The starting design is a 126-residue nanobody (VHH) for which modelling finds no reliable placement on its target, a bacterial steroid delta-isomerase. All structures here are predicted, and every verdict on binding is computed from their interfaces rather than measured.

Target sequence: MDNTHKIATVHKYVEAFANSDIQLIREIYAEDAVVEDPVGSEPHVGIDAVVRFYEGAFATGARLALTGDVRCAGNAAAFPFKVIMEGIDISPIDVFEFNDAGKVVKMKAYWGG

Starting nanobody: QVQLQESGGGLVAAGGSLRLSCAASGNTSSLYRMGWYRQAPGKERELVASITVNGNAEYADSVKGRFTISRDNAKNTVYLAMASLKPEDTAVYYCAAGDLAGFGRPPDDENAYDYWGQGTQVTVSS

This is the structural model for those sequences.
């Protein structure tokens, strides 16, 4: 997996929040994706649960702003960002793990403590 | 962690009013949903009302038109104004709060809430 695709996927993720575009979420994630956000919480398993999670986030009007470079290694990309949402003050790091088809199969979000 | 402290419960005659408060303290920077559940003796705990940081409120059908939830984001405090109280509103009322992990879960799913108060008794006499 080259780094260009991993970095482009991170920017697509940011764009999904900017436009409340659930179809971009479906393009990013594998059918069997697992999202753990934050790490330690009950995960969202499978694309239907993942879509419901992001639909909830999009309904709040949340936006993301990258706060540093996307960092790539192996089958993964990690990126720091700030959530732009009234009343919320968190600066997570997310890690995408990609499968051989270039879809995100695992996502872990580091925040909350 | 987050701590939730309820206040405002008590005994009231049917047709009366009460106002519950719940203050959140601690690491509150990720809380987006707060709400009230209630549990009458021998019954399951049930959603009464919830409100997001954006002000979107949801109500159980049994309290619509009688109860109003509101939120003060600067104080991390949620309020439940209860009017036209009935004996069937008698219950322990629990404050609940959820962080961003609860996105995509409905407000009546207890898994949408990470933190729970100790509860405050509301008793409505006939």
């Amino acid at each position: 997996m080259d780094n260009t695709h991993k970095i482009a996927t991170v920017h697509k993720y940011v764009e999904a929040f900017a436009n409340s575009d659930i179809q971009l979420i479906r393009e990013i994630y594998a059918e069997d994706a697992v999202v753990e956000d934050p790490v330690g919480s009950e995960p969202h398993v499978g694309i239907d649960a993942v879509v419901r999670f992001y639909e909830g986030a999009f309904a709040t009007g949340a936006r993301l702003a990258l706060t540093g470079d996307v960092r790539c290694a192996g089958n993964a990309a990690a990126f720091p960002f700030k959530v732009i949402m009234e009343g919320i003050d968190i600066s997570p790091i997310d890690v995408f793990e990609f499968n051989d088809a270039g879809k995100v199969v695992k996502m872990k979000a580091y925040w909350g403590g | 962690q987050v701590q939730l402290q309820e206040s405002g419960g008590g005994l009231v005659a049917a047709g009366g009013s009460l106002r519950l408060s719940c203050a959140a303290s601690g690491n509150t920077s990720s809380l987006y949903r707060m709400g009230w559940y209630r549990q009458a003796p021998g019954k399951e705990r049930e959603l009464v009302a919830s409100i997001t940081v954006n002000g979107n409120a949801e109500y159980a059908d049994s309290v619509k038109g009688r109860f109003t939830i509101s939120r003060d984001n600067a104080k991390n405090t949620v309020y439940l104004a209860m009017a036209s109280l009935k004996p069937e509103d008698t219950a322990v009322y629990y404050c609940a709060a959820g962080d961003l992990a609860g996105f995509g879960r409905p407000p009546d799913d207890e898994n949408a809430y990470d933190y729970w108060g100790q509860g405050t008794q509301v008793t409505v006499s006939s």

Numbering runs sequentially along each chain, without an antibody scheme, and residues belong to the nanobody unless identified as the target's. Each candidate is built on, and compared with, the baseline, meaning the best design so far.

Arg105→Leu, in the CDR3 loop, is expected to enhance affinity. The nanobody now settles into a defined position, although Leu105 makes no consistent contact with the target. Removing a long, positively charged side chain may change how the loop lies, but the contacts do not explain the gain. This candidate becomes the baseline.

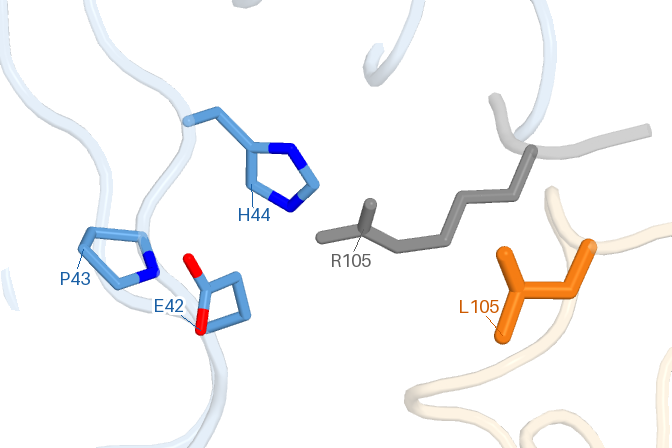
Arg105→Leu near target Glu42, Pro43 and His44, with the old side chain in gray, the new one in orange and target residues in blue. Each close-up shows one of several predicted models, with close polar atoms joined by dashes; some don't hold up in repeat predictions, and the text doesn't count them.

With Ser29→Ala in CDR1 and Asp99→Gly in CDR3, computed binding goes down sharply. Ser29 rests against target Asp89 and hydrogen-bonds to its backbone, partly through its own backbone, whereas Asp99 has no persistent partner on the target. The candidate cannot be placed reliably. Loss of the serine hydroxyl or extra flexibility from glycine could be responsible, and neither substitution is kept.

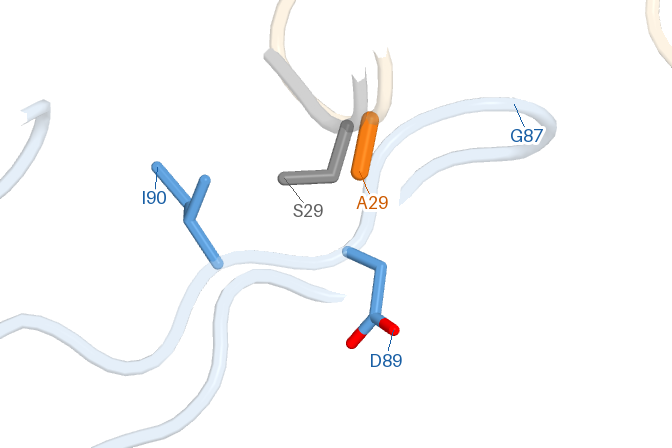
Ser29→Ala overlaid on the baseline pose, with target Gly87, Asp89 and Ile90.

Ser29→Asn together with Gly104→Gln in CDR3 is predicted to be very helpful. Asn29 preserves the hydrogen bonds and packing with target Asp89. Gln104 brushes target His44 and Phe53, where glycine, lacking a side chain, has no lasting contact. The gain comes despite Ser30 losing contact with target Trp111 and Leu100 with target Met85. This comparison alone cannot divide the credit, and both substitutions enter the baseline.

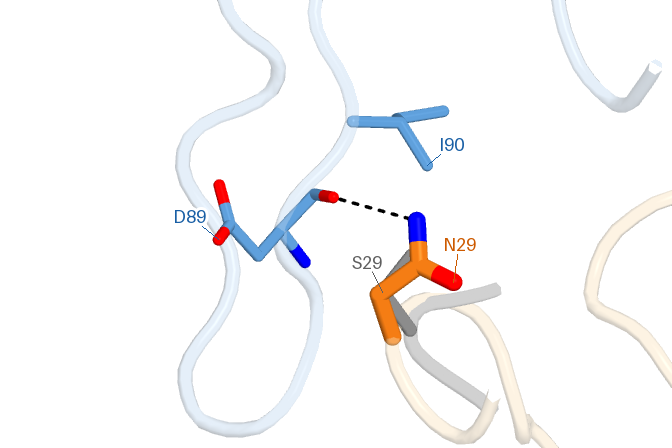
Ser29→Asn beside target Asp89 and Ile90.

Asn29→Ser with Gln104→Asn leaves computed binding about level. Ser29 engages target Asp89 just as Asn29 does, and Asn104 grazes target Arg52, Phe53 and Gly56. This candidate differs from the previous baseline only at position 104, yet matches the present one. That suggests an amide side chain in place of Gly104 supplies most of the preceding gain, perhaps by reaching the target helix or restraining the loop. The baseline keeps Asn29 and Gln104.

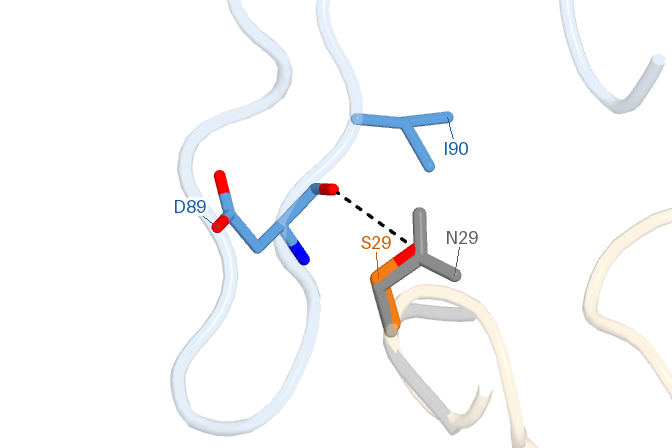
Asn29→Ser beside target Asp89 and Ile90.

Combining Tyr32→Leu in CDR1 with Ala101→Val in CDR3 is expected to reduce affinity greatly. In the baseline, the Tyr32 ring lies against target Thr60 and Met85, and Ala101 tucks against target Pro38 and Trp111. The candidate has no dependable pose and is dropped. Leucine may fail to replace the broad aromatic surface, or branched valine may crowd a space suited to a methyl group.

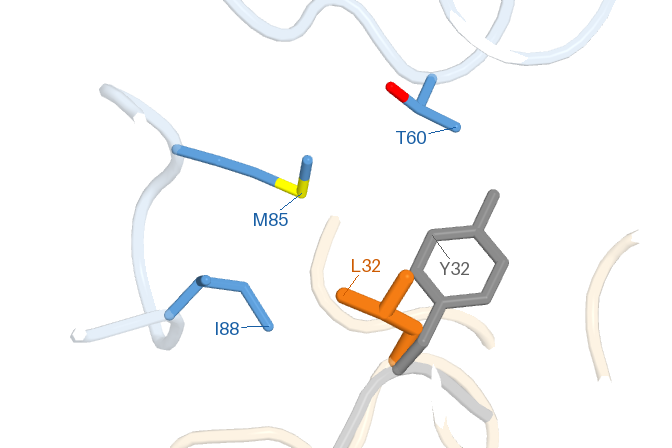
Tyr32→Leu overlaid on the baseline pose, with target Thr60, Met85 and Ile88.

Tyr32→Leu paired instead with Phe103→Arg in CDR3 is predicted to be very harmful. Phe103 covers a helical face formed by target Phe53, Gly56, Ala57 and Thr60, where the small glycine and alanine leave room for a flat ring. Arginine would bring charge onto this largely nonpolar patch while the Tyr32 ring is also missing. No clear binding arrangement emerges, and the baseline stands.

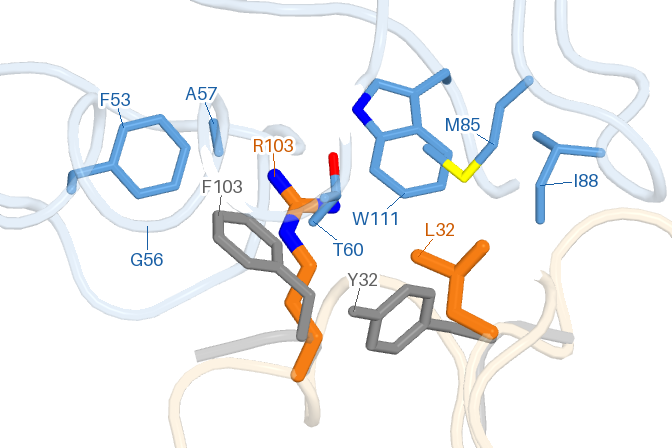
Phe103→Arg and Tyr32→Leu overlaid on the baseline pose, with target residues including Phe53, Thr60 and Met85.

For Leu31→Pro in CDR1 and Leu100→Ala in CDR3, computed binding falls steeply. Leu31 only skims target Ile88, while Leu100 makes hydrophobic contact with target Trp111. Alanine would give up much of that surface, and proline could distort the CDR1 backbone. Either might explain why the nanobody's position becomes uncertain, and the pair is discarded.

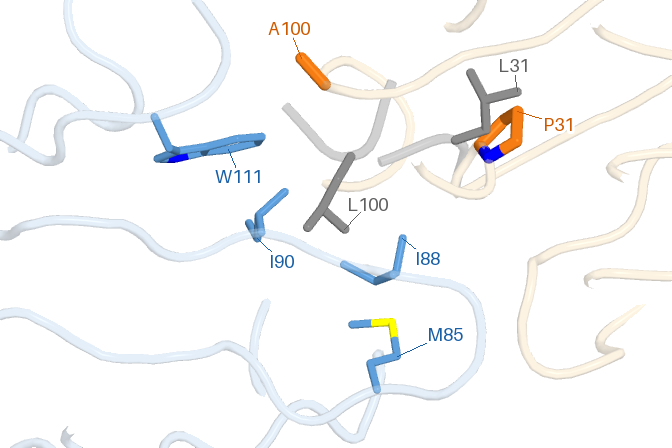
Leu100→Ala and Leu31→Pro overlaid on the baseline pose, with target Met85, Ile88, Ile90 and Trp111.

A candidate carrying Val53→Thr in CDR2 and Leu100→Ala is expected to lose much of its affinity. The nanobody's Val53 nestles against target Met85, Gly87 and Ile88. Threonine has a similar shape but puts a hydroxyl on this nonpolar surface. The complex is poorly defined and the candidate is set aside. Leu100→Ala is shared with the preceding candidate, which casts suspicion on it without isolating it.

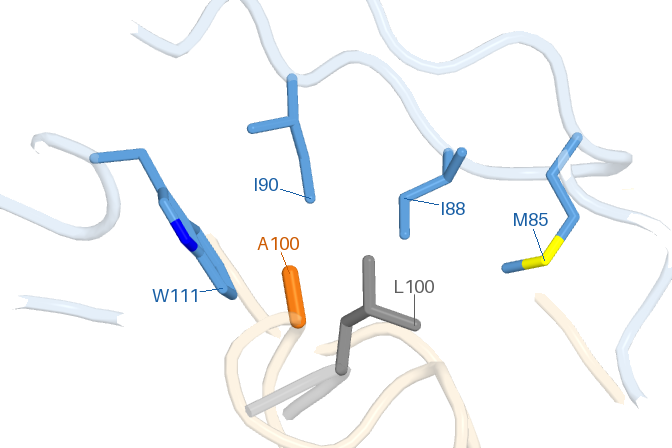
Leu100→Ala with target Met85, Ile88, Ile90 and Trp111.

Asn29→Gln and Gln104→Lys together send computed binding far down. Without a trustworthy pose, neither the hydrogen bonds to target Asp89 nor the light contacts with target His44 and Phe53 can be traced. An extra methylene at position 29 may push the amide out of register, or the charge at 104 may be unwelcome. The baseline is unchanged.

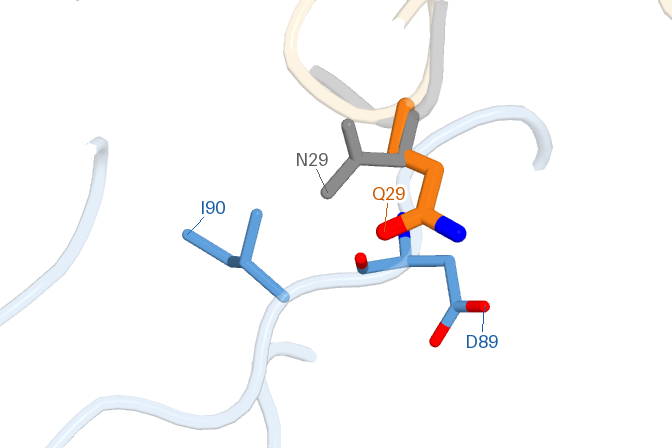
Asn29→Gln overlaid on the baseline pose, with target Asp89 and Ile90.

Asn29→Arg with Phe103→Ile is predicted to be severely harmful. Arginine is much longer than the serine and asparagine that fit against target Asp89. Isoleucine remains hydrophobic, but its branched shape may cover the helix around target Gly56 less well than a ring does. The candidate finds no settled position and is not retained.

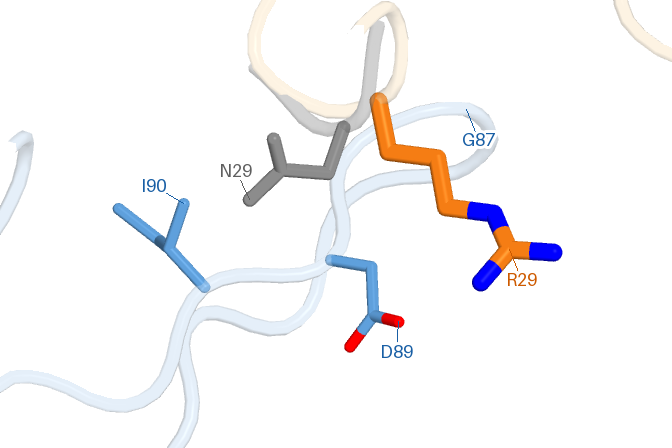
Asn29→Arg overlaid on the baseline pose, with target Gly87, Asp89 and Ile90.

Introducing Asp99→Phe and Phe103→Asn is expected to reduce affinity substantially. Asp99 lightly touches target Trp111 in the baseline, so an aromatic replacement could in principle add packing. Any such benefit goes unseen when a small polar residue also replaces the ring on the target helix. Placement is unreliable, and both substitutions are left behind.

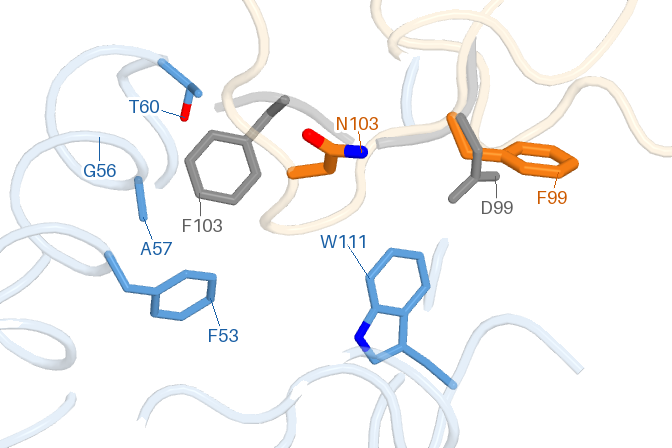
Phe103→Asn and Asp99→Phe overlaid on the baseline pose, with target residues including Phe53, Thr60 and Trp111.

Leu31→Ile alone is predicted to be harmless, with no clear benefit. Both isomers make the same glancing contact with target Ile88, so this position appears to tolerate different branching when size and hydrophobicity are conserved. Leu31 stays in the baseline.

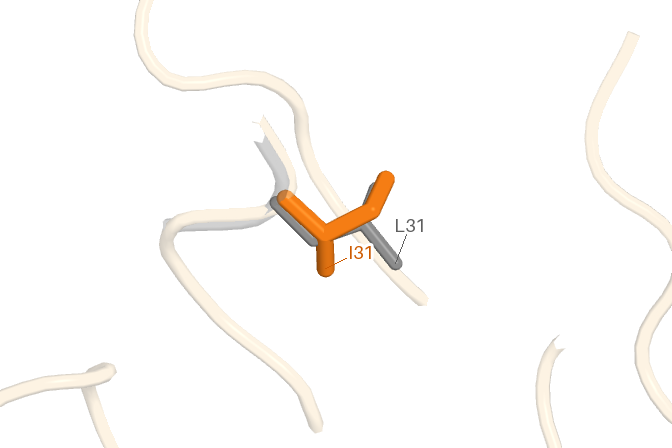
Leu31→Ile, with no target residue near enough to be drawn.

With Asp99→Leu and Gln104→Gly, computed binding goes down. The nanobody still has a defined pose, but position 99 loses its light contact with target Trp111, and position 104 no longer reaches target His44 and Phe53. This agrees with a preference for an amide over glycine at 104, although Leu99 may contribute to the decline. Neither is adopted.

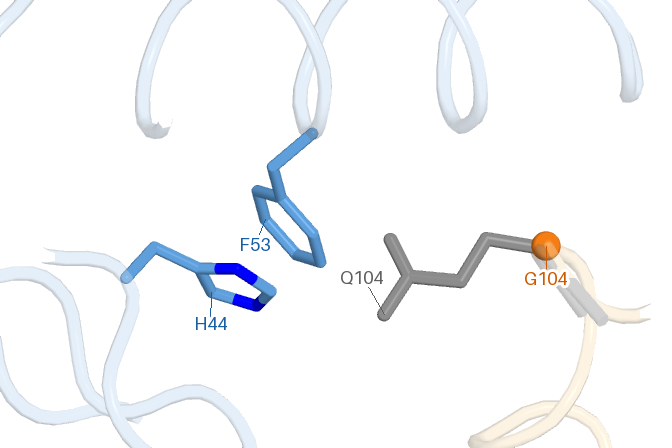
Gln104→Gly near target His44 and Phe53.

The pair Asn29→Lys and Phe103→Asn is predicted to do considerable harm. A long, charged side chain replaces the compact amide at target Asp89, and the helix around target Ala57 loses its aromatic partner. The resulting model is too uncertain to show which matters more, and the baseline holds.

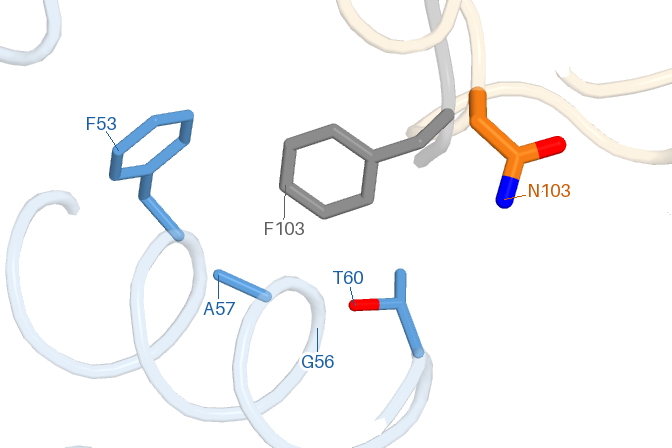
Phe103→Asn overlaid on the baseline pose, with target Phe53, Gly56, Ala57 and Thr60.

Asn29→Tyr combined with Phe103→Gln lowers expected affinity markedly. Tyrosine may be too bulky for the close backbone approach to target Asp89, while flexible, polar glutamine is probably a poor stand-in for a phenyl ring on the target helix. No convincing pose results, and the candidate is rejected.

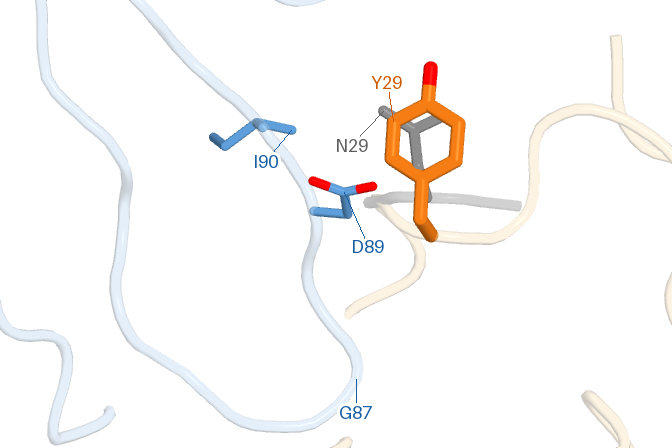
Asn29→Tyr overlaid on the baseline pose, with target Gly87, Asp89 and Ile90.

Val53→Ile on its own is predicted to be highly harmful. Valine fits against target Met85, Gly87 and Ile88, yet with one more carbon the nanobody can no longer be positioned with confidence. Since both side chains are hydrophobic and β-branched, the likely cause is a lack of room against this target loop. Val53 is retained.

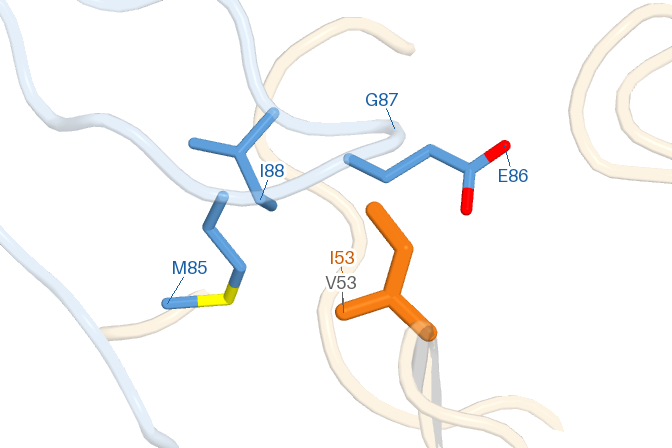
Val53→Ile overlaid on the baseline pose, with target Met85, Glu86, Gly87 and Ile88.

With Gly55→Arg in CDR2 and Ala101→Ser, computed binding goes up. Gly55 has no regular contact with the target, whereas Arg55 forms a salt bridge with target Glu86. Ser101 remains small and keeps alanine's packing against target Pro38 and Trp111. The new charge pair is a plausible contributor, but neither substitution is tested alone. Both join the baseline.

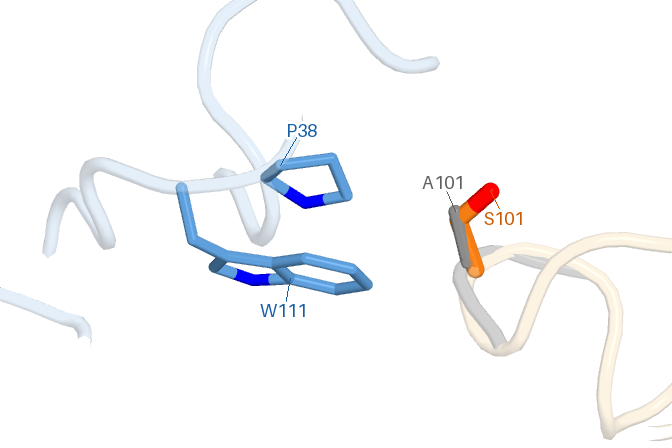
Ala101→Ser beside target Pro38 and Trp111.

Leu31→Lys is expected to reduce affinity drastically. Leu31 makes only marginal contact with target Ile88, so that contact hardly accounts for the loss of a defined pose. Given that isoleucine is tolerated, the position may need hydrophobic character, either to support CDR1 or to keep charge away from the target's nonpolar surface. The baseline keeps leucine.

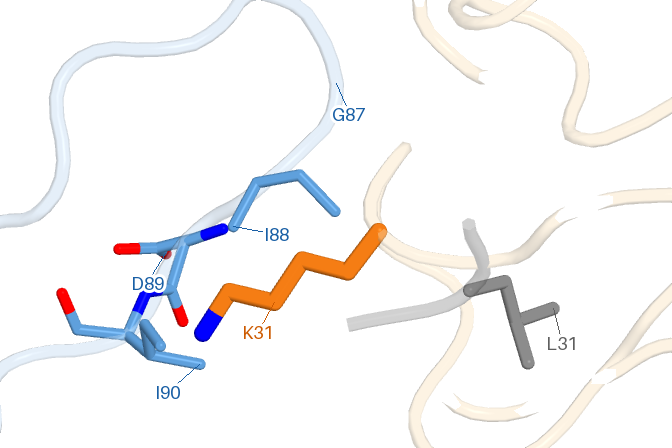
Leu31→Lys overlaid on the baseline pose, with target Gly87, Ile88, Asp89 and Ile90.

For Asn54→Leu in CDR2 with Phe103→Trp, computed binding drops a long way. Asn54 hydrogen-bonds to the backbone of target Thr60, which a leucine side chain cannot do. Tryptophan preserves aromatic character at 103 but may be too large for the patch on the target helix. The pose is unresolved, the two effects cannot be separated, and neither substitution is carried forward.

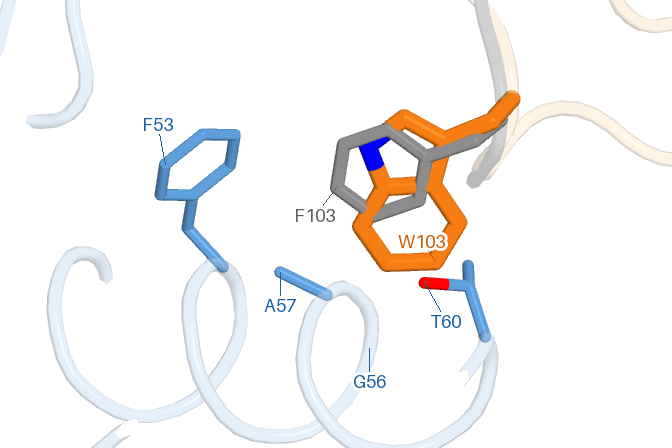
Phe103→Trp with target Phe53, Gly56, Ala57 and Thr60.

The best design overall carries Ser29→Asn, Gly55→Arg, Ala101→Ser, Gly104→Gln and Arg105→Leu. It has a confidently modelled interface and is predicted to bind far better than the starting nanobody.

Final nanobody: QVQLQESGGGLVAAGGSLRLSCAASGNTNSLYRMGWYRQAPGKERELVASITVNRNAEYADSVKGRFTISRDNAKNTVYLAMASLKPEDTAVYYCAAGDLSGFQLPPDDENAYDYWGQGTQVTVSS

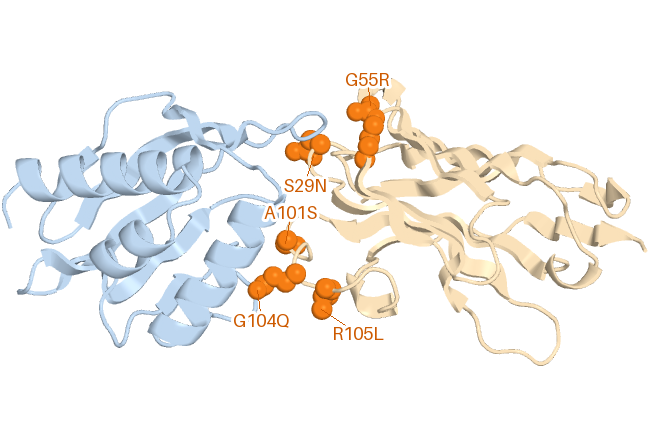
The whole final complex, with the target in pale blue, the nanobody in pale orange and side chains that differ from the start as orange spheres.

The predictions favor a binder that engages both the target's Met85–Ile90 loop and its helical face from Phe53 to Thr60. Along the loop, they favor a compact polar residue at 29, asparagine or serine, hydrogen-bonded to target Asp89, and valine at 53 against target Met85, Gly87 and Ile88. Arg55 complements target Glu86, and framework Asn73 rests on target Gly87. Tyr32 spans loop and helix by touching target Met85 and Thr60, while Asn54 bonds to the latter's backbone.

In CDR3, the preferred arrangement has phenylalanine at 103 on the target helix, glutamine or asparagine at 104, and leucine rather than arginine at 105. Leu100 and a small residue at 101, serine or alanine, cover target Trp111.

The clearest things to avoid, each predicted to be very harmful alone, are isoleucine at 53 and lysine at 31. Glycine at 104 is also disfavored. Evidence from paired substitutions, which is less direct, argues against long or bulky residues at 29, shortening Leu100, and replacing Tyr32 or Phe103.